Mutating an Antibody Fv Against a Tetracyclin Repressor-like C-Terminal Domain

The target is the tetracyclin repressor-like C-terminal domain-containing protein from Aeromicrobium.

Target sequence: MIDTAWDRLLDMIDHYADNPDRPVTVELEHTLAGLCVEAAREGSIDRELHMLATARWLSGLVAAHRVIRAMHPEVSPDDDLAVLRVIVTRWLHPARPGR

Starting VH and VL, each numbered sequentially along its own chain: VH: QVQLQQSGAELVKPGASVKLSCKASGYTFTNHYIYWVKQRPGQGLEWIGEIDPDSGGTNFNEKFKSKATLTVDKSSSTAYMQLSSLTSEDSAVYYCTRLGYMEYWGQGTLVTVSA VL: DIQMTQSPASLSVSVGETVTITCRASENINGNLAWYQQKQGKSPQLLVYAAIILADGVPSRFSGSGSGTQYSLKINSLQSEDFGSYYCQHFYRRPDTFGGGTKLEIK

This is the structural model for those sequences.
């Protein structure tokens, strides 16, 4: 179940990873920016990040993931997606010891 | 369809307290913060604070920290704001809202503080 | 706290004119700014988020711009339905303060 803005952001990334024929467009960037804004207002994303710039680079990471998949089809798709999710998570969330 | 339904207008005396309600429907209440905003005529909009309905955690504009108390009732999907030690400066319309890129605002509750 | 200085406070214009409303933040807010429209007797409605992105259903005659500490909302070819009050709000660091508002009146 996709409930929070953070969860919807991750699901969007997963969806584009699972559907490599979907174009990465400025409309994706704007949708990602909206999710980033909502997540930031709710404390799931570092509020000091530039939300539109963050969305541009997120869509770029989705595109880069597709290039990596094409170059290395011998690597498990699940393994590469896990790396992408780690990159996104560590970038957007500051470390929070103990929670 | 998402709705935030606020309680009716309040006429109260200085020094009293009032508790305003905001009932959410059409979405999972615990997944989104509820924000409270004050609007006096000629004063524009002021952010009061916010509450995470899942944890009950709050953040306040320091101006309102001693004035407002925010709570939720998860079982009824209702957020509350209590305003204490009312003065004429507290006379305003108070909104609850779910802020984000798809935003929803309650209809507002008028509070009138009159001797 | 980050202060948002909005100008002008009010403006009388005719239908068809182009209007620019400005908002200055007391420190860099990295484009983390929203614009709201409030018509008389109604709740505020989101027009723009992340400084430049139009919310769903907002006409293309509205546009947001700016960076750092300086931001603008532009309304091209003003329509009679555009009168009301306009507010900026940052969401960079709490509290999420609003600008003082701009009342847009139709001549």
């Amino acid at each position: 179940m996709i409930d929070t803005a953070w969860d919807r952001l991750l699901d969007m990334i997963d969806h584009y990873a699972d559907n490599p024929d979907r174009p990465v467009t400025v409309e994706l960037e704007h949708t990602l920016a909206g999710l980033c804004v909502e997540a930031a207002r709710e404390g799931s994303i570092d509020r000091e990040l530039h939300m539109l710039a963050t969305a541009r680079w997120l869509s770029g990471l989705v595109a880069a993931h597709r290039v990596i998949r094409a170059m290395h089809p011998e690597v498990s798709p699940d393994d590469d997606l896990a790396v992408l999710r780690v990159i996104v998570t560590r970038w957007l969330h500051p470390a929070r010891p103990g929670r | 369809q998402v709705q935030l339904q606020q309680s009716g207008a309040e006429l109260v005396k200085p020094g009293a307290s009032v508790k305003l309600s905001c009932k959410a429907s059409g979405y999972t209440f615990t997944n989104h913060y509820i924000y409270w905003v004050k609007q006096r005529p000629g004063q524009g909009l002021e952010w009061i604070g916010e509450i995470d309905p899942d944890s009950g955690g709050t953040n306040f504009n320091e101006k309102f920290k001693s004035k407002a108390t925010l709570t939720v009732d998860k079982s009824s999907s209702t957020a509350y704001m209590q305003l204490s030690s009312l003065t004429s400066e507290d006379s305003a319309v108070y909104y609850c809202t779910r802020l984000g890129y798809m935003e929803y605002w309650g209809q507002g509750t008028l509070v009138t503080v009159s001797a | 706290d980050i202060q948002m200085t909005q100008s002008p406070a009010s403006l009388s214009v005719s239908v068809g004119e182009t209007v620019t409303i400005t908002c200055r933040a007391s420190e860099n807010i990295n484009g983390n700014l929203a614009w709201y429209q409030q018509k008389q007797g109604k709740s505020p409605q989101l027009l723009v988020y992340a400084a430049i992105i139009l919310a769903d259903g907002v006409p293309s005659r509205f546009s947001g711009s700016g960076s750092g500490t300086q931001y603008s909302l532009k309304i091209n070819s003003l329509q009679s339905e555009d009168f009301g009050s306009y507010y900026c709000q940052h969401f960079y660091r709490r509290p999420d303060t609003f600008g003082g508002g701009t009342k847009l009146e139709i001549k």

All structures here, and all verdicts on binding, were computed from modelled interfaces; none was measured at the bench.

1. The first mutant carried two mutations in CDR-L3 of the starting design: VL Gln89Trp and VL Arg93Asp. Gln89 had hydrogen-bonded to target Arg41, and Arg93 had formed a salt bridge with target Glu48. The mutant was inferior by the score, so the starting design stayed the running best. Trp89 found no steady partner on the target, and Asp93 sat near Glu48 with the same negative charge. Swapping attraction for repulsion at position 93 probably hurt, though the share of each mutation is unknown.

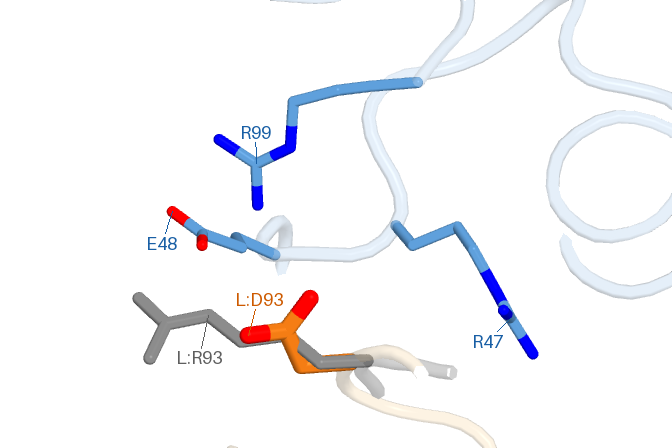
Close-up of VL Arg93Asp, with the old side chain in gray, the new one in orange and target residues Arg47, Glu48 and Arg99 in blue. These views use one predicted model apiece and draw its polar contacts as dashes; the text counts only contacts that most of the models share.

2. Next came VH Tyr35Trp in CDR-H1 with VH Gly100Ala in CDR-H3. The Tyr35 side chain had hydrogen-bonded to the backbone of target Arg41, while Gly100 only grazed target Glu38 and Arg41. This mutant underperformed the running best in silico by a wide margin and was dropped. Trp35 lay against Arg41 but made no hydrogen bond there, and the bond from VH Tyr33 to the backbone of target Glu42 vanished too. A likely factor is that tryptophan is bulkier than tyrosine and lacks its hydroxyl.

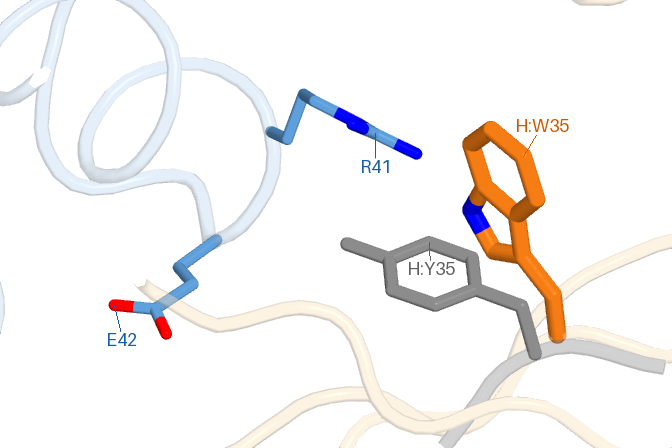
Close-up of VH Tyr35Trp, with target residues Arg41 and Glu42.

3. The third mutant paired VH Tyr33Trp in CDR-H1 with VL Ala34Gln in CDR-L1. The Tyr33 side chain had hydrogen-bonded to the backbone of target Glu42 and packed against that residue; Ala34 had brushed target Arg41. The predicted effect was positive, and the mutant became the running best. Trp33 covered both Glu42 and target Gly43, and its own backbone now hydrogen-bonded to Glu42. Gln34 made only light contact, with target Val37 and Arg41. The broader aromatic surface of tryptophan may have helped, but the two mutations were never separated.

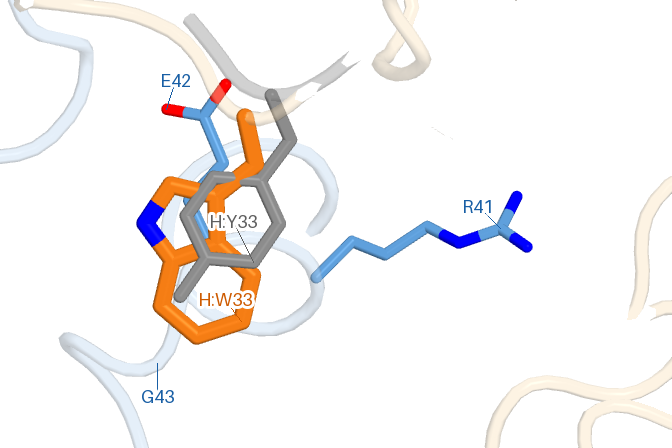
Close-up of VH Tyr33Trp, with target residues Arg41, Glu42 and Gly43.

4. On that background, VH Trp33Lys was combined with VL Phe91Ser in CDR-L3. Trp33 made the contacts just described; Phe91 packed against target Val37, Arg41 and Met51, and its backbone hydrogen-bonded to target Arg47. By the score the mutant was inferior, and the running best stood. Lys33 still lay against Glu42, but no salt bridge appeared, and Ser91 merely skimmed Arg41 and Arg47. Both mutations removed aromatic surface, which plausibly weakened the predicted packing.

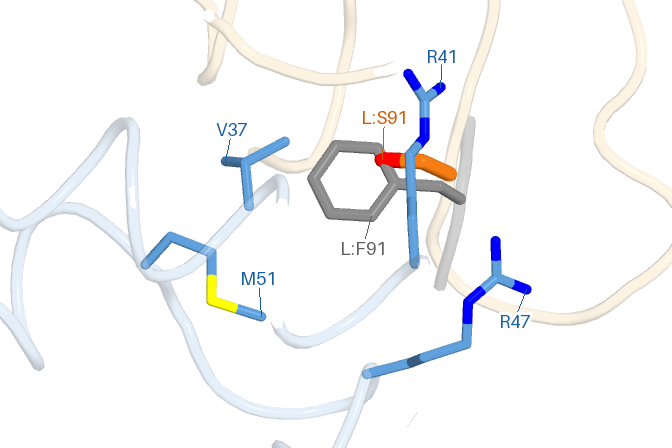
Close-up of VL Phe91Ser, with target residues Val37, Arg41, Arg47 and Met51.

5. Two asparagines were then changed: VH Asn31Ser in CDR-H1 and VL Asn32Gln in CDR-L1. VH Asn31 had hydrogen-bonded to target Asp3 and packed on Asp3 and Thr4. The VL Asn32 side chain had hydrogen-bonded to the backbone of target Arg47, Leu49 and Met51. The predicted effect was strongly negative, and the mutant was set aside. The model could not place either new residue reliably, so there are no new contacts to explain the drop.

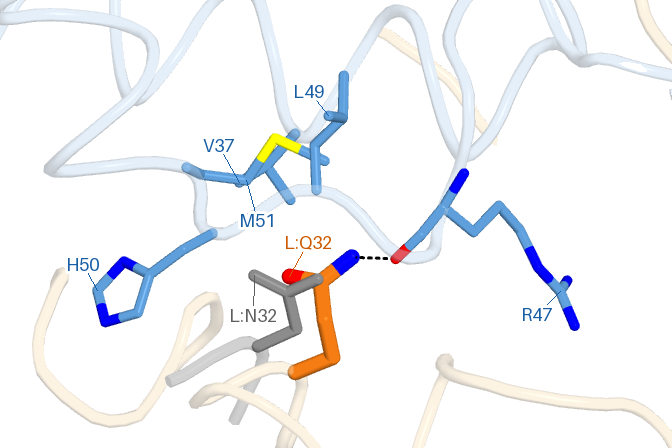
Close-up of VL Asn32Gln, with target residues Val37, Arg47, Leu49, His50 and Met51.

6. The sixth mutant changed two light-chain positions, with VL Gly31Ala in CDR-L1 and VL Gln89Tyr in CDR-L3. Gly31 had barely met target His50, and Gln89 had hydrogen-bonded to target Arg41. It outperformed its parent in silico and became the running best. Ala31 now packed on His50, and Tyr89 kept the hydrogen bond to Arg41. In the heavy chain, Tyr35 gained a hydrogen bond to Arg41, the Trp33 side chain bonded to the backbone of Glu42, and the Thr28 backbone bonded to Asp3. The small methyl group of Ala31 may have added useful contact, but credit belongs to the pair.

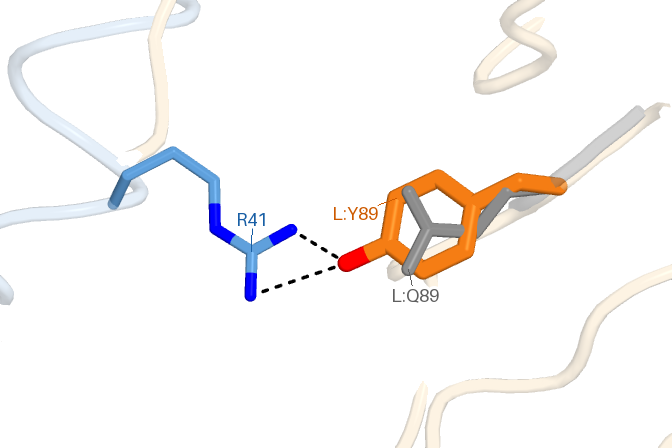
Close-up of VL Gln89Tyr, with target residue Arg41.

7. VH Leu99Glu in CDR-H3 was tested with VL Ile52Phe in CDR-L2. Leu99 had packed on target Arg41, and Ile52 on target Leu52. The mutant was far inferior by the score, leaving the running best unchanged. On charge alone, a glutamate near Arg41 might look attractive, yet neither new residue was placed with confidence. The contacts therefore leave this result unexplained.

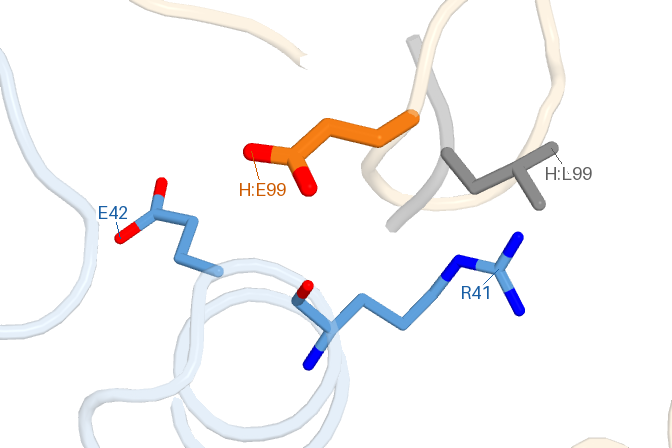
Close-up of VH Leu99Glu, with target residues Arg41 and Glu42.

8. VH Tyr101Asn in CDR-H3 was joined by VL Ala31Leu in CDR-L1. Tyr101 had packed on target Gly34, Leu35 and Glu38, and Ala31 on target His50. In silico the mutant underperformed badly and was not kept. Asn101 only skimmed target Arg8 and Glu38, while Leu31 left His50 and lightly met target Leu52. The salt bridge between VH Arg98 and Glu38 was also lost. Asparagine is smaller and has no aromatic ring, so it probably could not replace the tyrosine's packing.

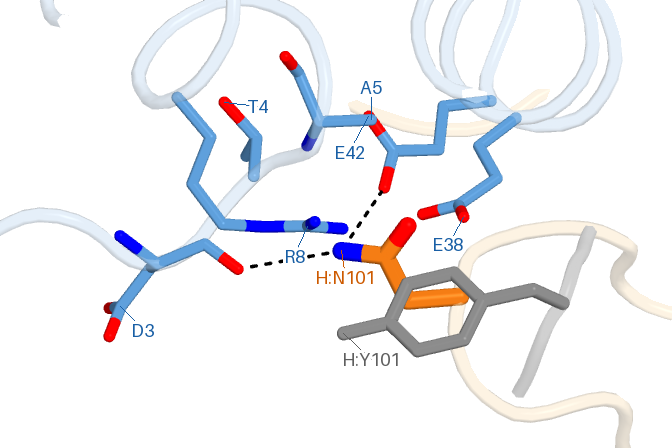
Close-up of VH Tyr101Asn, with the old binder laid onto the new pose and target residues Asp3, Thr4, Ala5, Arg8, Glu38 and Glu42.

9. The next mutant held VL Asn30Thr in CDR-L1 and VL Tyr49Leu in the framework. The Asn30 side chain had hydrogen-bonded to the backbone of target Glu48 and packed on target His50; Tyr49 had packed on target Gly34. The predicted effect was negative, and large, so the running best held. Thr30 kept the His50 contact but lost the hydrogen bond, and Leu49 only grazed Gly34 and Val37. The loss of tyrosine's aromatic surface may have contributed, alongside the missing bond.

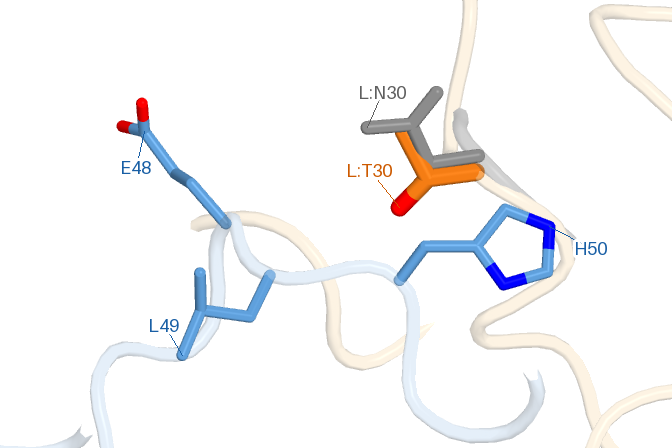
Close-up of VL Asn30Thr, with target residues Glu48, Leu49 and His50.

10. Two neighbors in CDR-H1 changed together: VH His32Tyr and VH Trp33Tyr. The His32 side chain had hydrogen-bonded to the backbone of target Asp3 and to target Glu42. Trp33 had bonded to the backbone of Glu42 and packed on Glu42 and Gly43. By the score this mutant was much inferior, and it was discarded. Tyr32 turned to target Glu38, while Tyr33 kept only its packing on Glu42. Tyrosine's smaller ring system may explain the lost Gly43 contact, but not necessarily the whole drop.

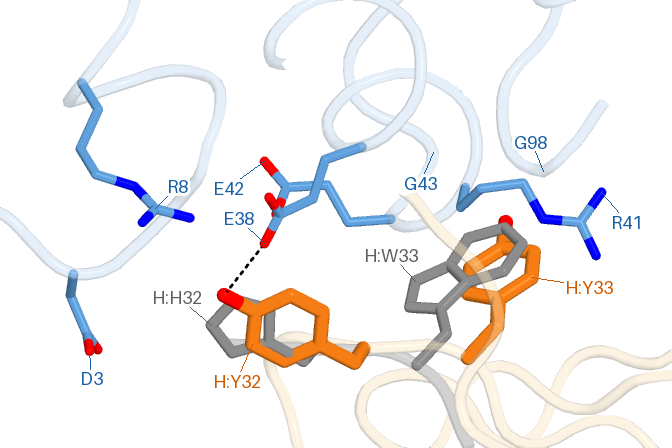
Close-up of VH His32Tyr and VH Trp33Tyr, with target residues Asp3, Arg8, Glu38, Arg41, Glu42, Gly43 and Gly98.

11. VH Tyr27Trp in CDR-H1 was paired with VL Asp96Thr in CDR-L3. Tyr27 had just touched target Asp3, whereas Asp96 had formed salt bridges with target Arg41 and Arg47. The mutant fell far short of the running best in silico. Trp27 touched Asp3 as lightly as before, but Thr96 only brushed Arg47. Threonine carries no charge, so it could not keep the salt bridges, a plausible source of much of the loss.

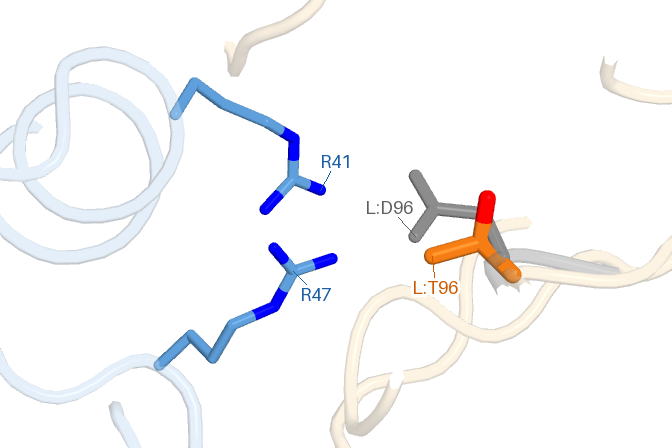
Close-up of VL Asp96Thr, with target residues Arg41 and Arg47.

12. Leucine then replaced a polar residue in each chain: VH Tyr35Leu and VL Asn30Leu. Tyr35 had hydrogen-bonded to both the backbone and the side chain of target Arg41 and packed on it. Asn30 had its bond to the backbone of Glu48 and its packing on His50. The mutant was inferior by the score and went no further. Leu35 scarcely met Arg41, and Leu30 packed on His50 without the hydrogen bond. Leucine's side chain cannot hydrogen-bond, which fits both local losses.

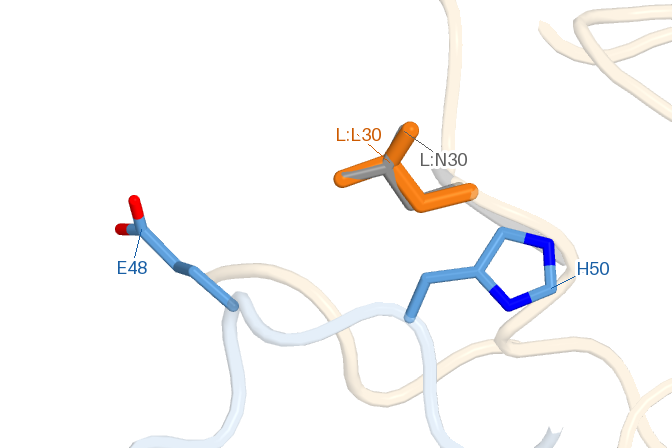
Close-up of VL Asn30Leu, with target residues Glu48 and His50.

13. VH Trp33Asn was combined with VL Tyr92Gln in CDR-L3. Trp33 still had its contacts with Glu42 and Gly43, and Tyr92 packed on target Glu48. The predicted effect was heavily negative, so the running best remained. Asn33 touched Glu42 but lost the hydrogen bond and the Gly43 packing; Gln92 continued to pack on Glu48. The smaller, non-aromatic Asn33 offers one likely reason.

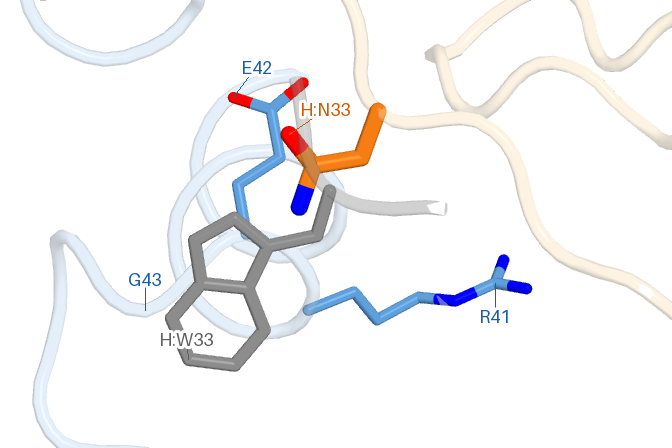
Close-up of VH Trp33Asn, with target residues Arg41, Glu42 and Gly43.

14. This mutant replaced two tyrosines with phenylalanine, VH Tyr35Phe and VL Tyr89Phe. Both tyrosines had hydrogen-bonded to target Arg41, and Tyr35 had also bonded to its backbone. The mutant underperformed the running best in silico. Both phenylalanines packed on Arg41, but those hydrogen bonds were gone. Since each mutation removes only a hydroxyl, the lost polar contacts are a reasonable explanation, although contacts elsewhere in CDR-H1 shifted as well.

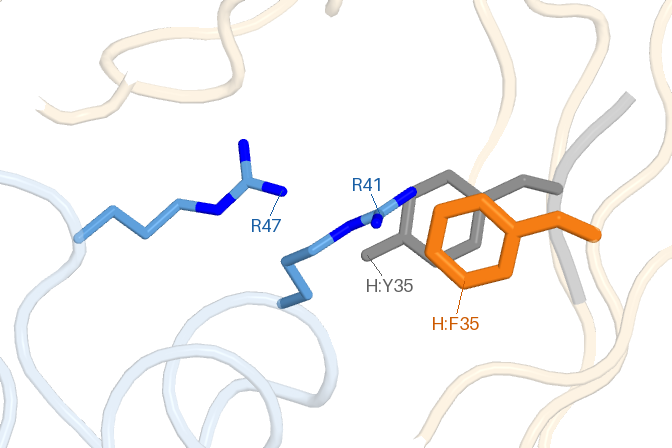
Close-up of VH Tyr35Phe, with target residues Arg41 and Arg47.

15. VH Asn31Gly and VH Gly100Asp came next. Asn31 had packed on target Thr4, and Gly100 had lightly touched target Val37, Glu38 and Arg41. By the score the mutant was far inferior, and it was abandoned. Gly31 made only glancing contacts, and Asp100 sat near Glu38. Two negative charges in proximity would be expected to repel, though Asn31Gly may have cost something too.

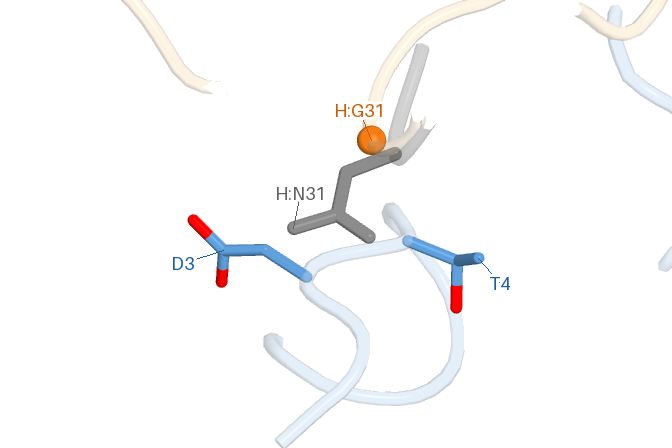
Close-up of VH Asn31Gly, with the old binder laid onto the new pose and target residues Asp3 and Thr4.

16. VH His32Tyr returned, this time with VL Tyr49Leu. His32 had bonded to the backbone of Asp3 and to Glu42, and Tyr49 had packed on Gly34. The predicted effect was again strongly negative, and the running best stood. Tyr32 just grazed Asp3, Arg8 and Glu38, and Leu49 packed on Val37 instead of Gly34. A new salt bridge between VH Glu50 and Arg47 did not make up the difference. The lost His32 hydrogen bonds may be part of the cause.

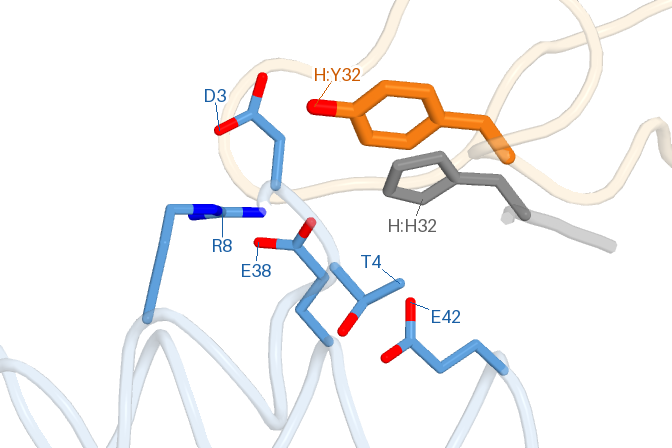
Close-up of VH His32Tyr, with target residues Asp3, Thr4, Arg8, Glu38 and Glu42.

17. VL Asn30Gly was tested with VL Tyr49His. Asn30 had contacted Glu48 and His50 as before, and Tyr49 had packed on Gly34. The mutant was far inferior by the score and was rejected. Gly30 used its backbone to hydrogen-bond to His50, and His49 still packed on Gly34. Glycine has no side chain to replace asparagine's bond to the Glu48 backbone, a likely part of the loss; the salt bridge between VH Arg98 and Glu38 also disappeared.

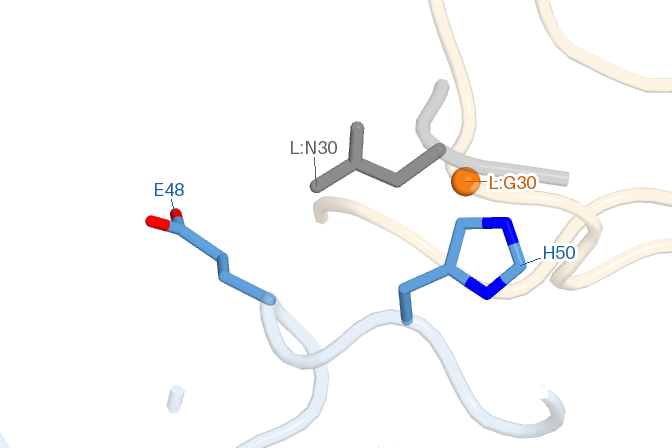
Close-up of VL Asn30Gly, with target residues Glu48 and His50.

The overall best was therefore the sixth mutant, with VH Tyr33Trp, VL Gly31Ala, VL Ala34Gln and VL Gln89Tyr. It was far superior to the starting design by the score.

Final VH and VL: VH: QVQLQQSGAELVKPGASVKLSCKASGYTFTNHWIYWVKQRPGQGLEWIGEIDPDSGGTNFNEKFKSKATLTVDKSSSTAYMQLSSLTSEDSAVYYCTRLGYMEYWGQGTLVTVSA VL: DIQMTQSPASLSVSVGETVTITCRASENINANLQWYQQKQGKSPQLLVYAAIILADGVPSRFSGSGSGTQYSLKINSLQSEDFGSYYCYHFYRRPDTFGGGTKLEIK

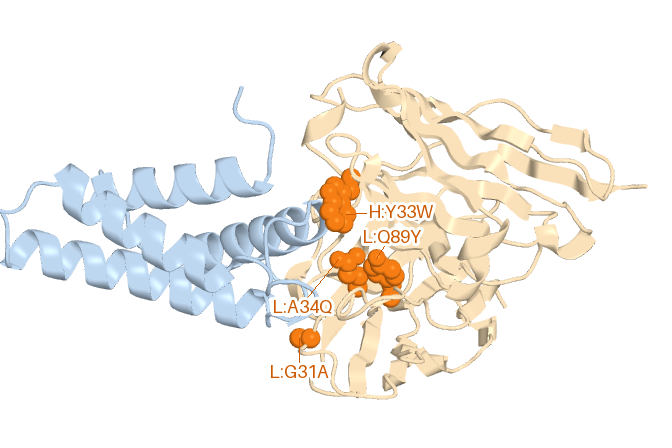
The whole final complex, with the target in pale blue, the binder in pale orange and the side chains that differ from the start as orange spheres.

What does this target want from a binder? The predictions favor aromatic residues that can also hydrogen-bond around target Arg41 and Glu42: Trp at VH 33, and Tyr at VH 35 and VL 89. At VH 35, Trp, Phe and Leu all ranked lower. They also favor Tyr at VH 101 and VL 49, and Phe at VL 91, for packing. Polar side chains suit the edges: Asn at VH 31, VL 30 and VL 32, and His at VH 32. Charge should complement the target, with VL Asp96 facing Arg41 and Arg47, and VL Arg93 facing Glu48. VL 31 appears to prefer small Ala, and VH 100 Gly. The changes to avoid are acids near Glu38 or Glu48, and the loss of aromatic or hydrogen-bonding groups near Arg41 and Glu42. Because every mutant carried two mutations, these remain leanings for each position, not isolated effects.